# Side-chain changes in a minibinder against an HPr family phosphocarrier protein

The target was an HPr family phosphocarrier protein from Desulfovibrio.

Target sequence: MEVKIEETPRGMAAKIGLNLRQGLHARPAARLAQLAQTYSADILIVTETGEVDAKSMLDILSLAPQGNAELLLLAHGADAREALHGLSHFLLNLQD

Starting binder sequence: MTIDELIEEFPPEKREILREFKELFERRLQYKSIKEAREYYEAGLGPLPSGITYEEYEEIARKNLEIADKYGDLINEFAKRYREMLKSQ

Modelled complex:
């Protein structure tokens, strides 16, 4: 699947629709955070309820995105595009 | 309420698991990336800015996955109560 990554005033951005029955719970949240930590970019996950650091497992869990939520990923840094591509690929290929 | 106070509301046998999860999580937040932490350490610049070694940082990441894998239901319940706590502040 192709992911549209756009430059915005807030940085590089990608929108991802989740397709998970139980959302980003402990194991997928841990793996998402671990993957995010492989990039040097600052990365935010943005929803209608808040914004959190994608590198923080507890913060991801506290945001509690529902299984069909649309997430906005924002990234700043030298590898921002690579980060958004990698994180988007991970999120789109999650299975619950 | 603090995270430590929230942990105390769980059964005693679960508190050590939650404290280990919290400790590993807090130490991990001090770097922008595992790649940058490794490069800093391999360049011989001494302890990483957070005061832990790169090996400790990698171990924390691995242990977090192990805890999430083994104690996922507990971590999910903890995160749910943590979110409720943040909303009630």
């Amino acid at each position: 699947m192709e992911v549209k990554i756009e430059e915005t005033p807030r940085g590089m951005a990608a929108k991802i629709g989740l397709n998970l029955r139980q959302g980003l719970h402990a194991r997928p949240a841990a793996r998402l955070a671990q993957l995010a930590q492989t990039y040097s970019a600052d990365i935010l996950i943005v929803t209608e309820t808040g914004e959190v650091d994608a590198k923080s497992m507890l913060d991801i869990l506290s945001l509690a995105p529902q299984g069909n939520a649309e997430l906005l990923l924002l990234a700043h840094g030298a590898d921002a595009r690579e980060a958004l591509h990698g994180l988007s690929h991970f999120l789109l290929n999650l299975q619950d | 309420m603090t995270i430590d106070e929230l942990i105390e509301e769980f059964p005693p046998e679960k508190r050590e698991i939650l404290r280990e999860f919290k400790e590993l999580f807090e130490r991990r937040l001090q770097y922008k990336s595992i790649k940058e932490a490794r490069e800093y350490y391999e360049a011989g610049l001494g302890p990483l800015p957070s005061g832990i070694t790169y090996e400790e940082y990698e171990e924390i990441a691995r242990k977090n996955l192990e805890i999430a894998d083994k104690y996922g239901d507990l971590i999910n319940e903890f995160a749910k109560r943590y979110r409720e706590m943040l909303k009630s502040q």

All structures and binding outcomes described here were computed, and none was measured.

## Isoleucine 75 to tryptophan

The starting sequence served as the first template, meaning the best design so far, on which each change was made and judged. In the binder's fourth helix, isoleucine 75 was changed to tryptophan. The template had no reliable placement on the target, so Ile75 had no assignable contacts. Predicted affinity fell, and the change was dropped. The variant's placement was also uncertain, leaving no structural explanation.

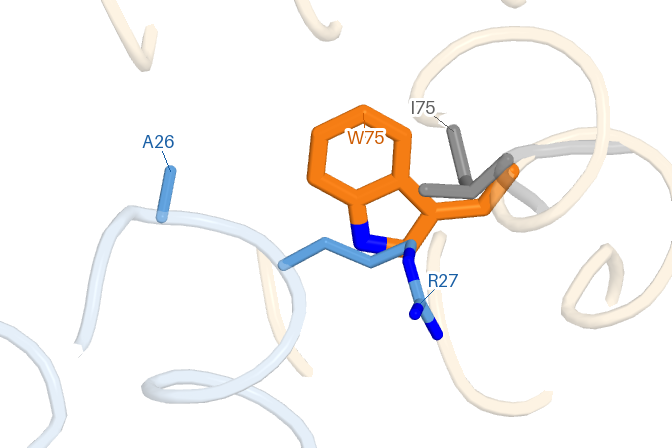
Isoleucine 75 (gray) to tryptophan (orange), with target Ala26 and Arg27 (blue) and the old binder laid onto the new pose. Here and below, any dashes link polar atoms that lie close in one sampled model; a bond that most other predictions lack is treated as absent in the text.

## Lysine 32 to threonine

In a binder loop, lysine 32, whose partners were likewise unknown, was changed to threonine. This design was predicted to bind worse, and lysine stayed. It did not dock convincingly either, so blaming the loss of a long, positively charged side chain would be a guess.

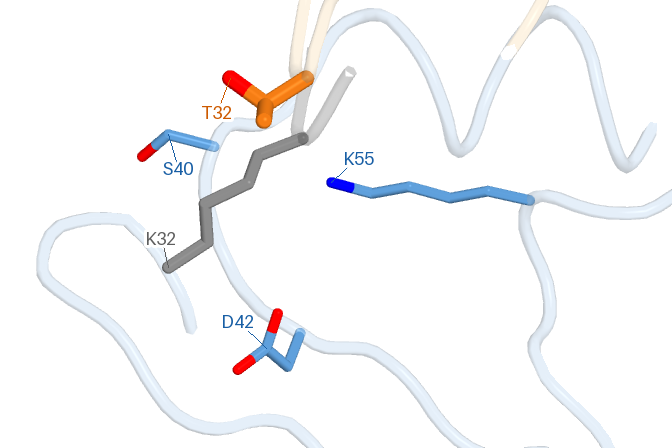
Lysine 32 to threonine, with target Ser40, Asp42 and Lys55.

## Leucine 65 to valine

Leucine 65, in the binder's fourth helix and still without defined contacts, was changed to valine. Predicted affinity rose, and this design became the template. The binder now took up a definite position, with Val65 against target Ala30, Arg31 and Gln34. Valine is one carbon smaller than leucine, and probably let the two helices approach closely while still covering the alanine and the nonpolar stems of its neighbors.

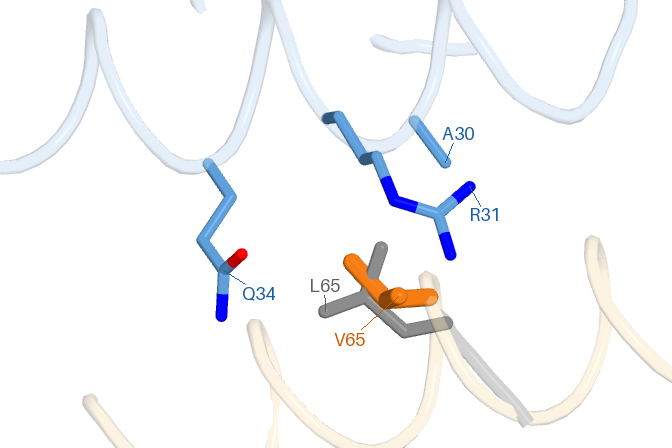
Leucine 65 to valine, with target Ala30, Arg31 and Gln34.

## Alanine 68 to aspartate

One turn along the same binder helix, alanine 68 rested against target Ala26 and was changed to aspartate. The calculation strongly disfavored this, and alanine was kept. The binder no longer had a dependable position. A carboxylate forced into a close contact between alanines would likely shed water without gaining a partner in return.

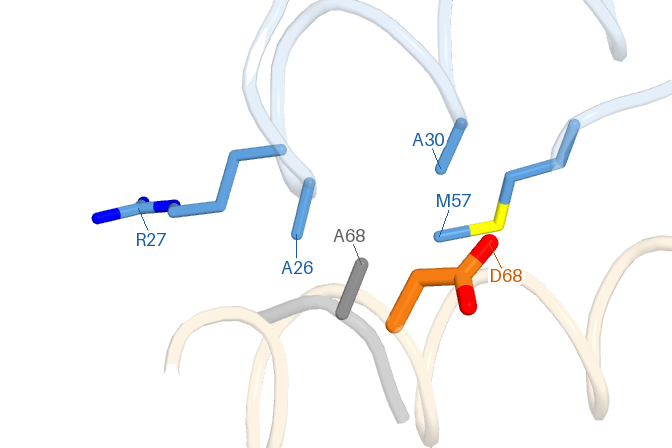
Alanine 68 to aspartate, laid onto the earlier design's pose, with target Ala26, Arg27, Ala30 and Met57.

## Phenylalanine 78 to isoleucine

The next design changed phenylalanine 78 to isoleucine in the binder's fourth helix, where the ring only grazed target Leu58. Predicted affinity was much lower, so the template stood. The docking became uncertain. So slight a contact hardly explained the loss, and the ring may instead have supported the binder's own core.

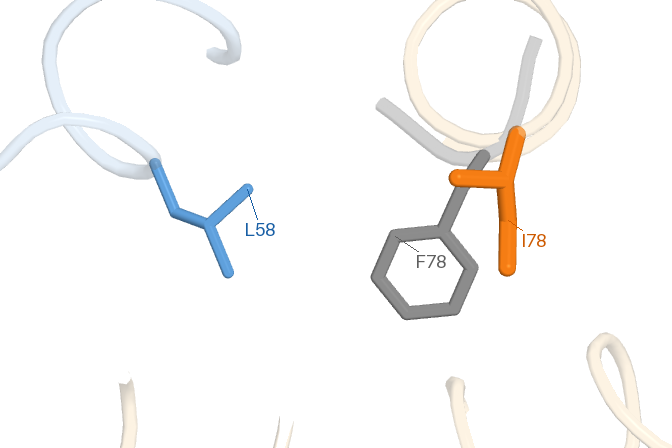
Phenylalanine 78 to isoleucine, with target Leu58.

## Arginine 83 to valine

Near the end of the binder's fourth helix, arginine 83 was changed to valine. The arginine had hydrogen-bonded to the backbone of target Leu61 and lain against Ser62 and Ala64. The change was computed to be unfavorable and was not kept. No clear binding position remained, plausibly because a valine side chain can neither reach as far nor donate that hydrogen bond.

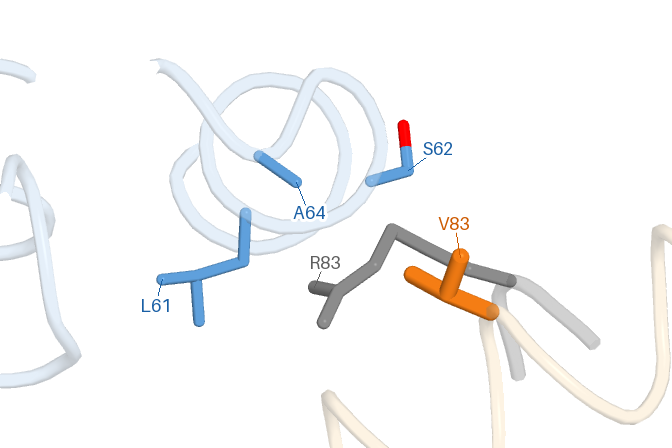
Arginine 83 to valine, with target Leu61, Ser62 and Ala64.

## Lysine 35 to tyrosine

Lysine 35, in the binder's third helix, touched target Asp42 and was changed to tyrosine. The design was predicted to bind worse and was set aside. Its placement was too uncertain to assign contacts to the ring. A flexible, positive side chain presumably suited the acidic neighbor better than a neutral aromatic one.

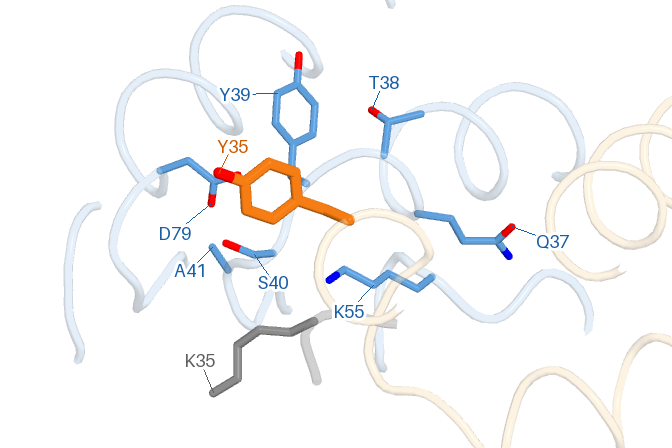
Lysine 35 to tyrosine, laid onto the earlier design's pose, with target residues including Gln37, Thr38, Tyr39, Ser40 and Asp79.

## Phenylalanine 25 to tyrosine

In the binder's second helix, phenylalanine 25, which leaned on target Leu58, was changed to tyrosine. Predicted affinity rose sharply, and the design became the template, carrying Tyr25 and Val65. The new ring met the same target leucine, so the contacts did not account for the gain. The hydroxyl may have suited a partly exposed edge of the interface while the ring preserved the hydrophobic contact.

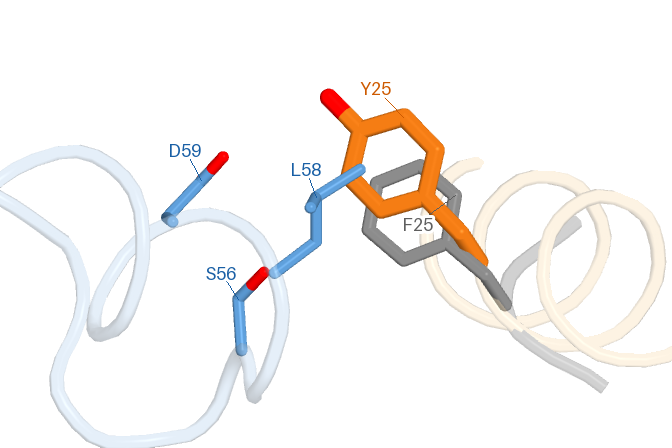
Phenylalanine 25 to tyrosine, with target Ser56, Leu58 and Asp59.

## Asparagine 64 to tryptophan

Asparagine 64, in the binder's fourth helix, sat against target Met57 and was changed to tryptophan. This design was predicted to bind far worse, and asparagine stayed. The indole still touched Met57 and also reached target Ala33 and Ser56. Although it covered more of the target, its bulk probably interfered with the seating of the surrounding interface.

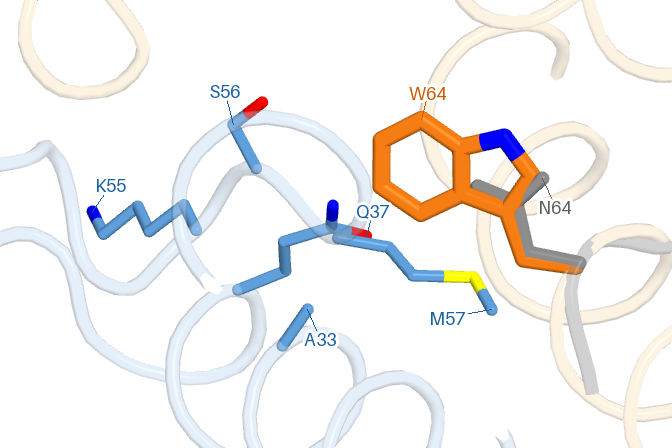
Asparagine 64 to tryptophan, with target Ala33, Gln37, Lys55, Ser56 and Met57.

## Glycine 72 to methionine

Glycine 72, where the binder's fourth helix just brushed target Ala26, was changed to methionine. Predicted affinity fell steeply, and the change was discarded. The methionine lay against target Arg27. Having no side chain, glycine likely allowed a close approach here that a long side chain obstructed.

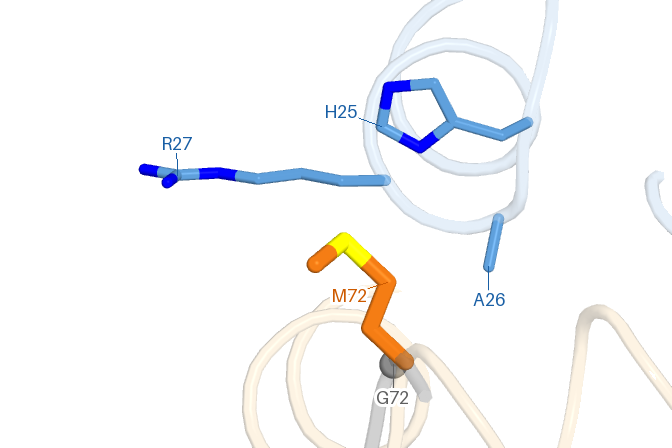
Glycine 72 to methionine, with target His25, Ala26 and Arg27.

## Valine 65 to phenylalanine

The binder's valine 65, nestled among target Ala30, Arg31 and Gln34, was changed to phenylalanine. The change was computed to be highly unfavorable, and valine remained. With phenylalanine, as with the original leucine, the binder lacked a reliable position. Together the three residues suggested a site with room for only a compact hydrophobic group.

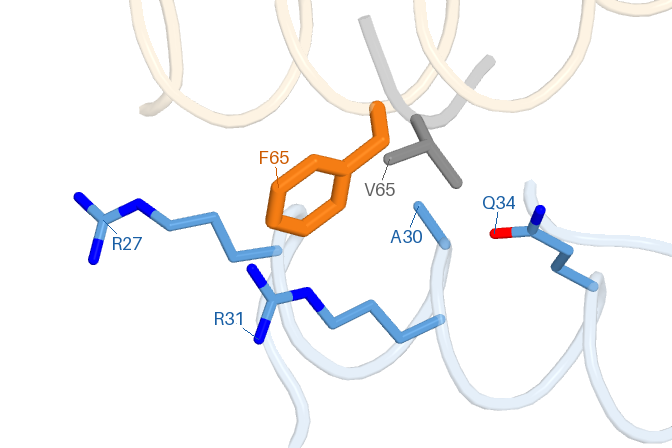
Valine 65 to phenylalanine, with target Arg27, Ala30, Arg31 and Gln34.

## Glycine 72 to serine

This design changed the binder's glycine 72 to serine, at its glancing contact with target Ala26. Predicted affinity was lower, and glycine was retained. Like methionine, serine touched target Arg27, but at a smaller cost. That order fitted a tight spot where the penalty grew with side-chain size.

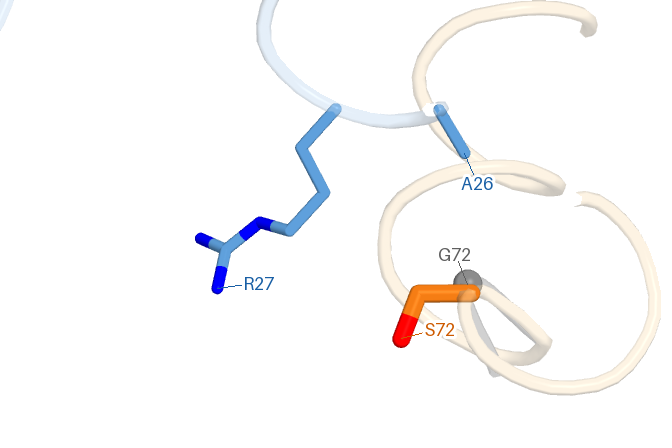
Glycine 72 to serine, with target Ala26 and Arg27.

## Asparagine 64 to phenylalanine

The binder's asparagine 64, still beside target Met57, was changed to phenylalanine. The design was heavily disfavored by the calculation and was not carried forward. It could not be placed on the target with any certainty. Aromatic rings often pair well with methionine, but two had now fared badly here, pointing to a shortage of room or a need for a polar group.

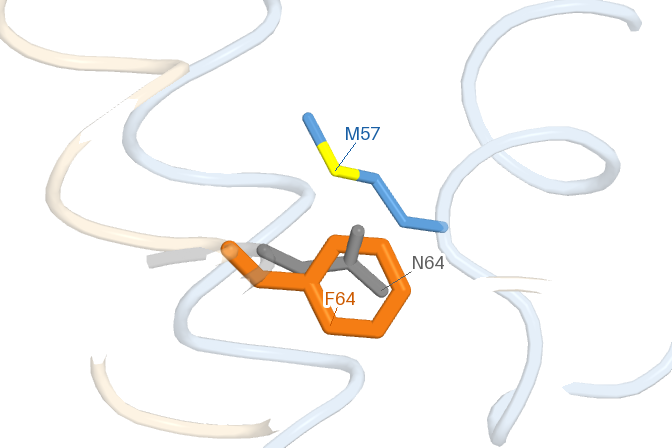
Asparagine 64 to phenylalanine, with target Met57.

## Tyrosine 57 to alanine

Early in the binder's fourth helix, tyrosine 57 lay against target Gln37 and was changed to alanine. The design was predicted to bind far better and became the template, adding Ala57 to Tyr25 and Val65.

Alanine itself scarcely reached Gln37, but other binder residues now engaged that glutamine. Arg28 packed against it, Tyr31 hydrogen-bonded to it, and Ile34 made a hydrogen bond with it from backbone to backbone. The tyrosine ring had probably been in the way, and removing it seemed to let a different stretch of the binder close onto the target.

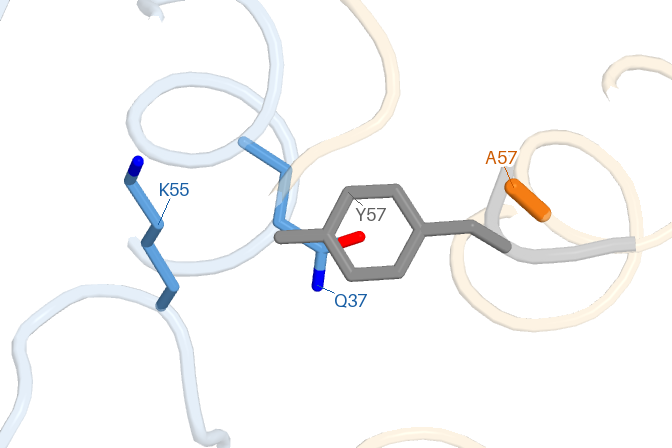
Tyrosine 57 to alanine, with target Gln37 and Lys55.

## Alanine 61 to glutamate

Alanine 61, a turn farther along the binder's fourth helix, contacted target Gln34 and was changed to glutamate. Predicted affinity fell a long way, so alanine stayed.

The binder shifted, and Glu61 touched and hydrogen-bonded to target Ser56. Binder Arg28 gained a hydrogen bond to that serine, a contact with target Leu58 and a salt bridge to target Asp59, but gave up its contact with target Gln37 and its hydrogen bond to the backbone of target Lys55. Binder Phe21 also came away from target Met57. The longer, charged side chain apparently could not fit where alanine had, and the new polar contacts did not make up for the displacement.

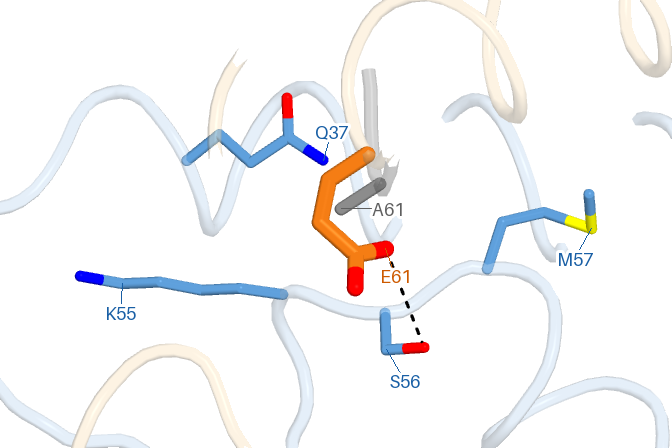
Alanine 61 to glutamate, with target Gln37, Lys55, Ser56 and Met57 and the old binder laid onto the new pose.

## Asparagine 64 to glutamate

The binder's asparagine 64, in contact with target Met57, was changed to glutamate. Predicted affinity was about the same, and the template was kept. Glutamate preserved the methionine contact, although binder Tyr31 lost its hydrogen bond to target Gln37. Compared with the aromatic changes, made on an earlier template, this suggested that the position tolerated slender polar side chains better than rings.

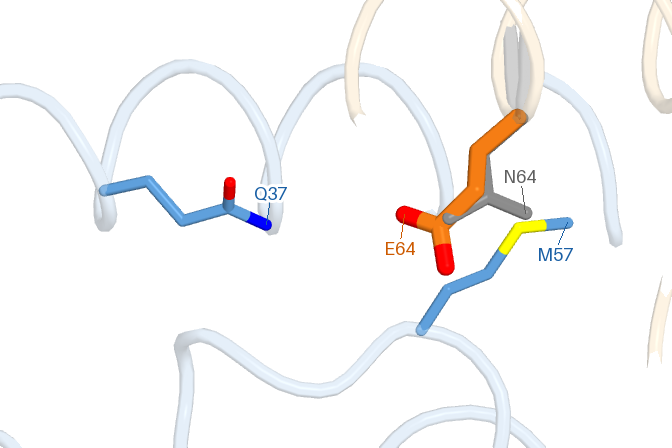
Asparagine 64 to glutamate, with target Gln37 and Met57.

## Arginine 81 to lysine

Arginine 81, in the binder's fourth helix, had no lasting contact with the target and was changed to lysine. The calculation showed no real preference, and arginine stayed. Lysine found no consistent partner either, and keeping the same charge away from the interface presumably disturbed little.

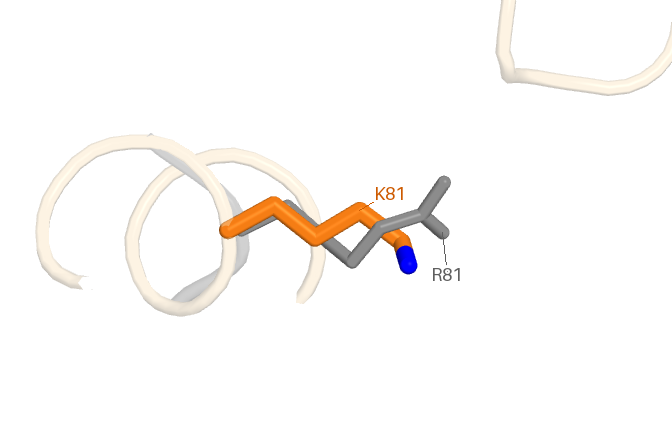
Arginine 81 to lysine, with no target residue near enough to be drawn.

## Arginine 62 to isoleucine

In the same binder helix, arginine 62 only skimmed target Gln34 and was changed to isoleucine. Predicted affinity was essentially unchanged, leaving the template in place. Isoleucine made the same marginal contact despite its very different chemistry, suggesting that this position contributed little to the interface.

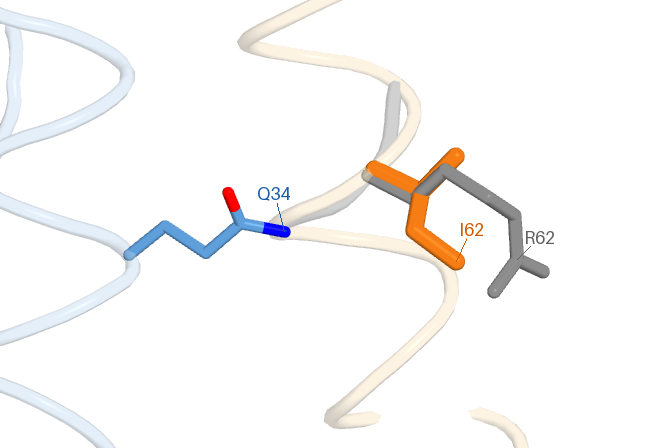
Arginine 62 to isoleucine, with target Gln34.

## The overall design and the target's preferences

The best design combined leucine 65 to valine, phenylalanine 25 to tyrosine and tyrosine 57 to alanine. Its predicted affinity was far higher than that of the starting binder, and its interface was modelled with confidence.

Final binder sequence: MTIDELIEEFPPEKREILREFKELYERRLQYKSIKEAREYYEAGLGPLPSGITYEEAEEIARKNVEIADKYGDLINEFAKRYREMLKSQ

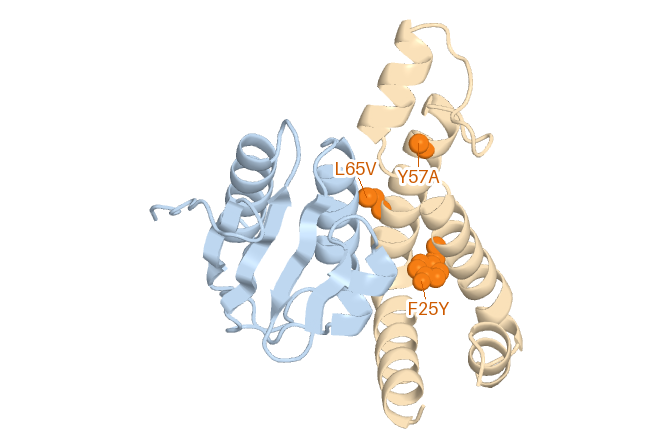
The whole final complex, with the target pale blue, the binder pale orange and the side chains that differ from the start as orange spheres.

The predictions favored a binder whose fourth helix presented small side chains to the target. Binder Ala61 met target Gln34, Val65 fitted against target Ala30, Arg31 and Gln34, and Ala68 joined Ile75 on target Ala26, while Gly72 and Ala57 appeared to provide clearance. Aromatic rings had their place around target Met57 and Leu58, a patch covered by binder Phe21, Tyr25 and Tyr82, with tyrosine much preferred to phenylalanine at 25. Binder Ala79 touched target Leu61, and binder position 64 did best with a modest polar side chain.

Polar contacts completed the modelled interface, though many were never tested by a change. Binder Arg28, Lys32 and Lys35 formed salt bridges with target Asp53, Asp42 and Asp79, respectively, and binder Asp69 paired with target Arg27 and Arg31. Binder Tyr31 and the backbones of Ile34 and Lys35 hydrogen-bonded to target Gln37, while binder Asn76 and Arg83 bonded to the target backbone at Ala26 and Leu61.

On the binder, the predictions therefore favored keeping the long basic side chains at 32, 35 and 83 and the ring at 78. They argued against large rings at 57, 64, 65 and 75, acidic replacements for the alanines at 61 and 68, and even a small side chain at 72.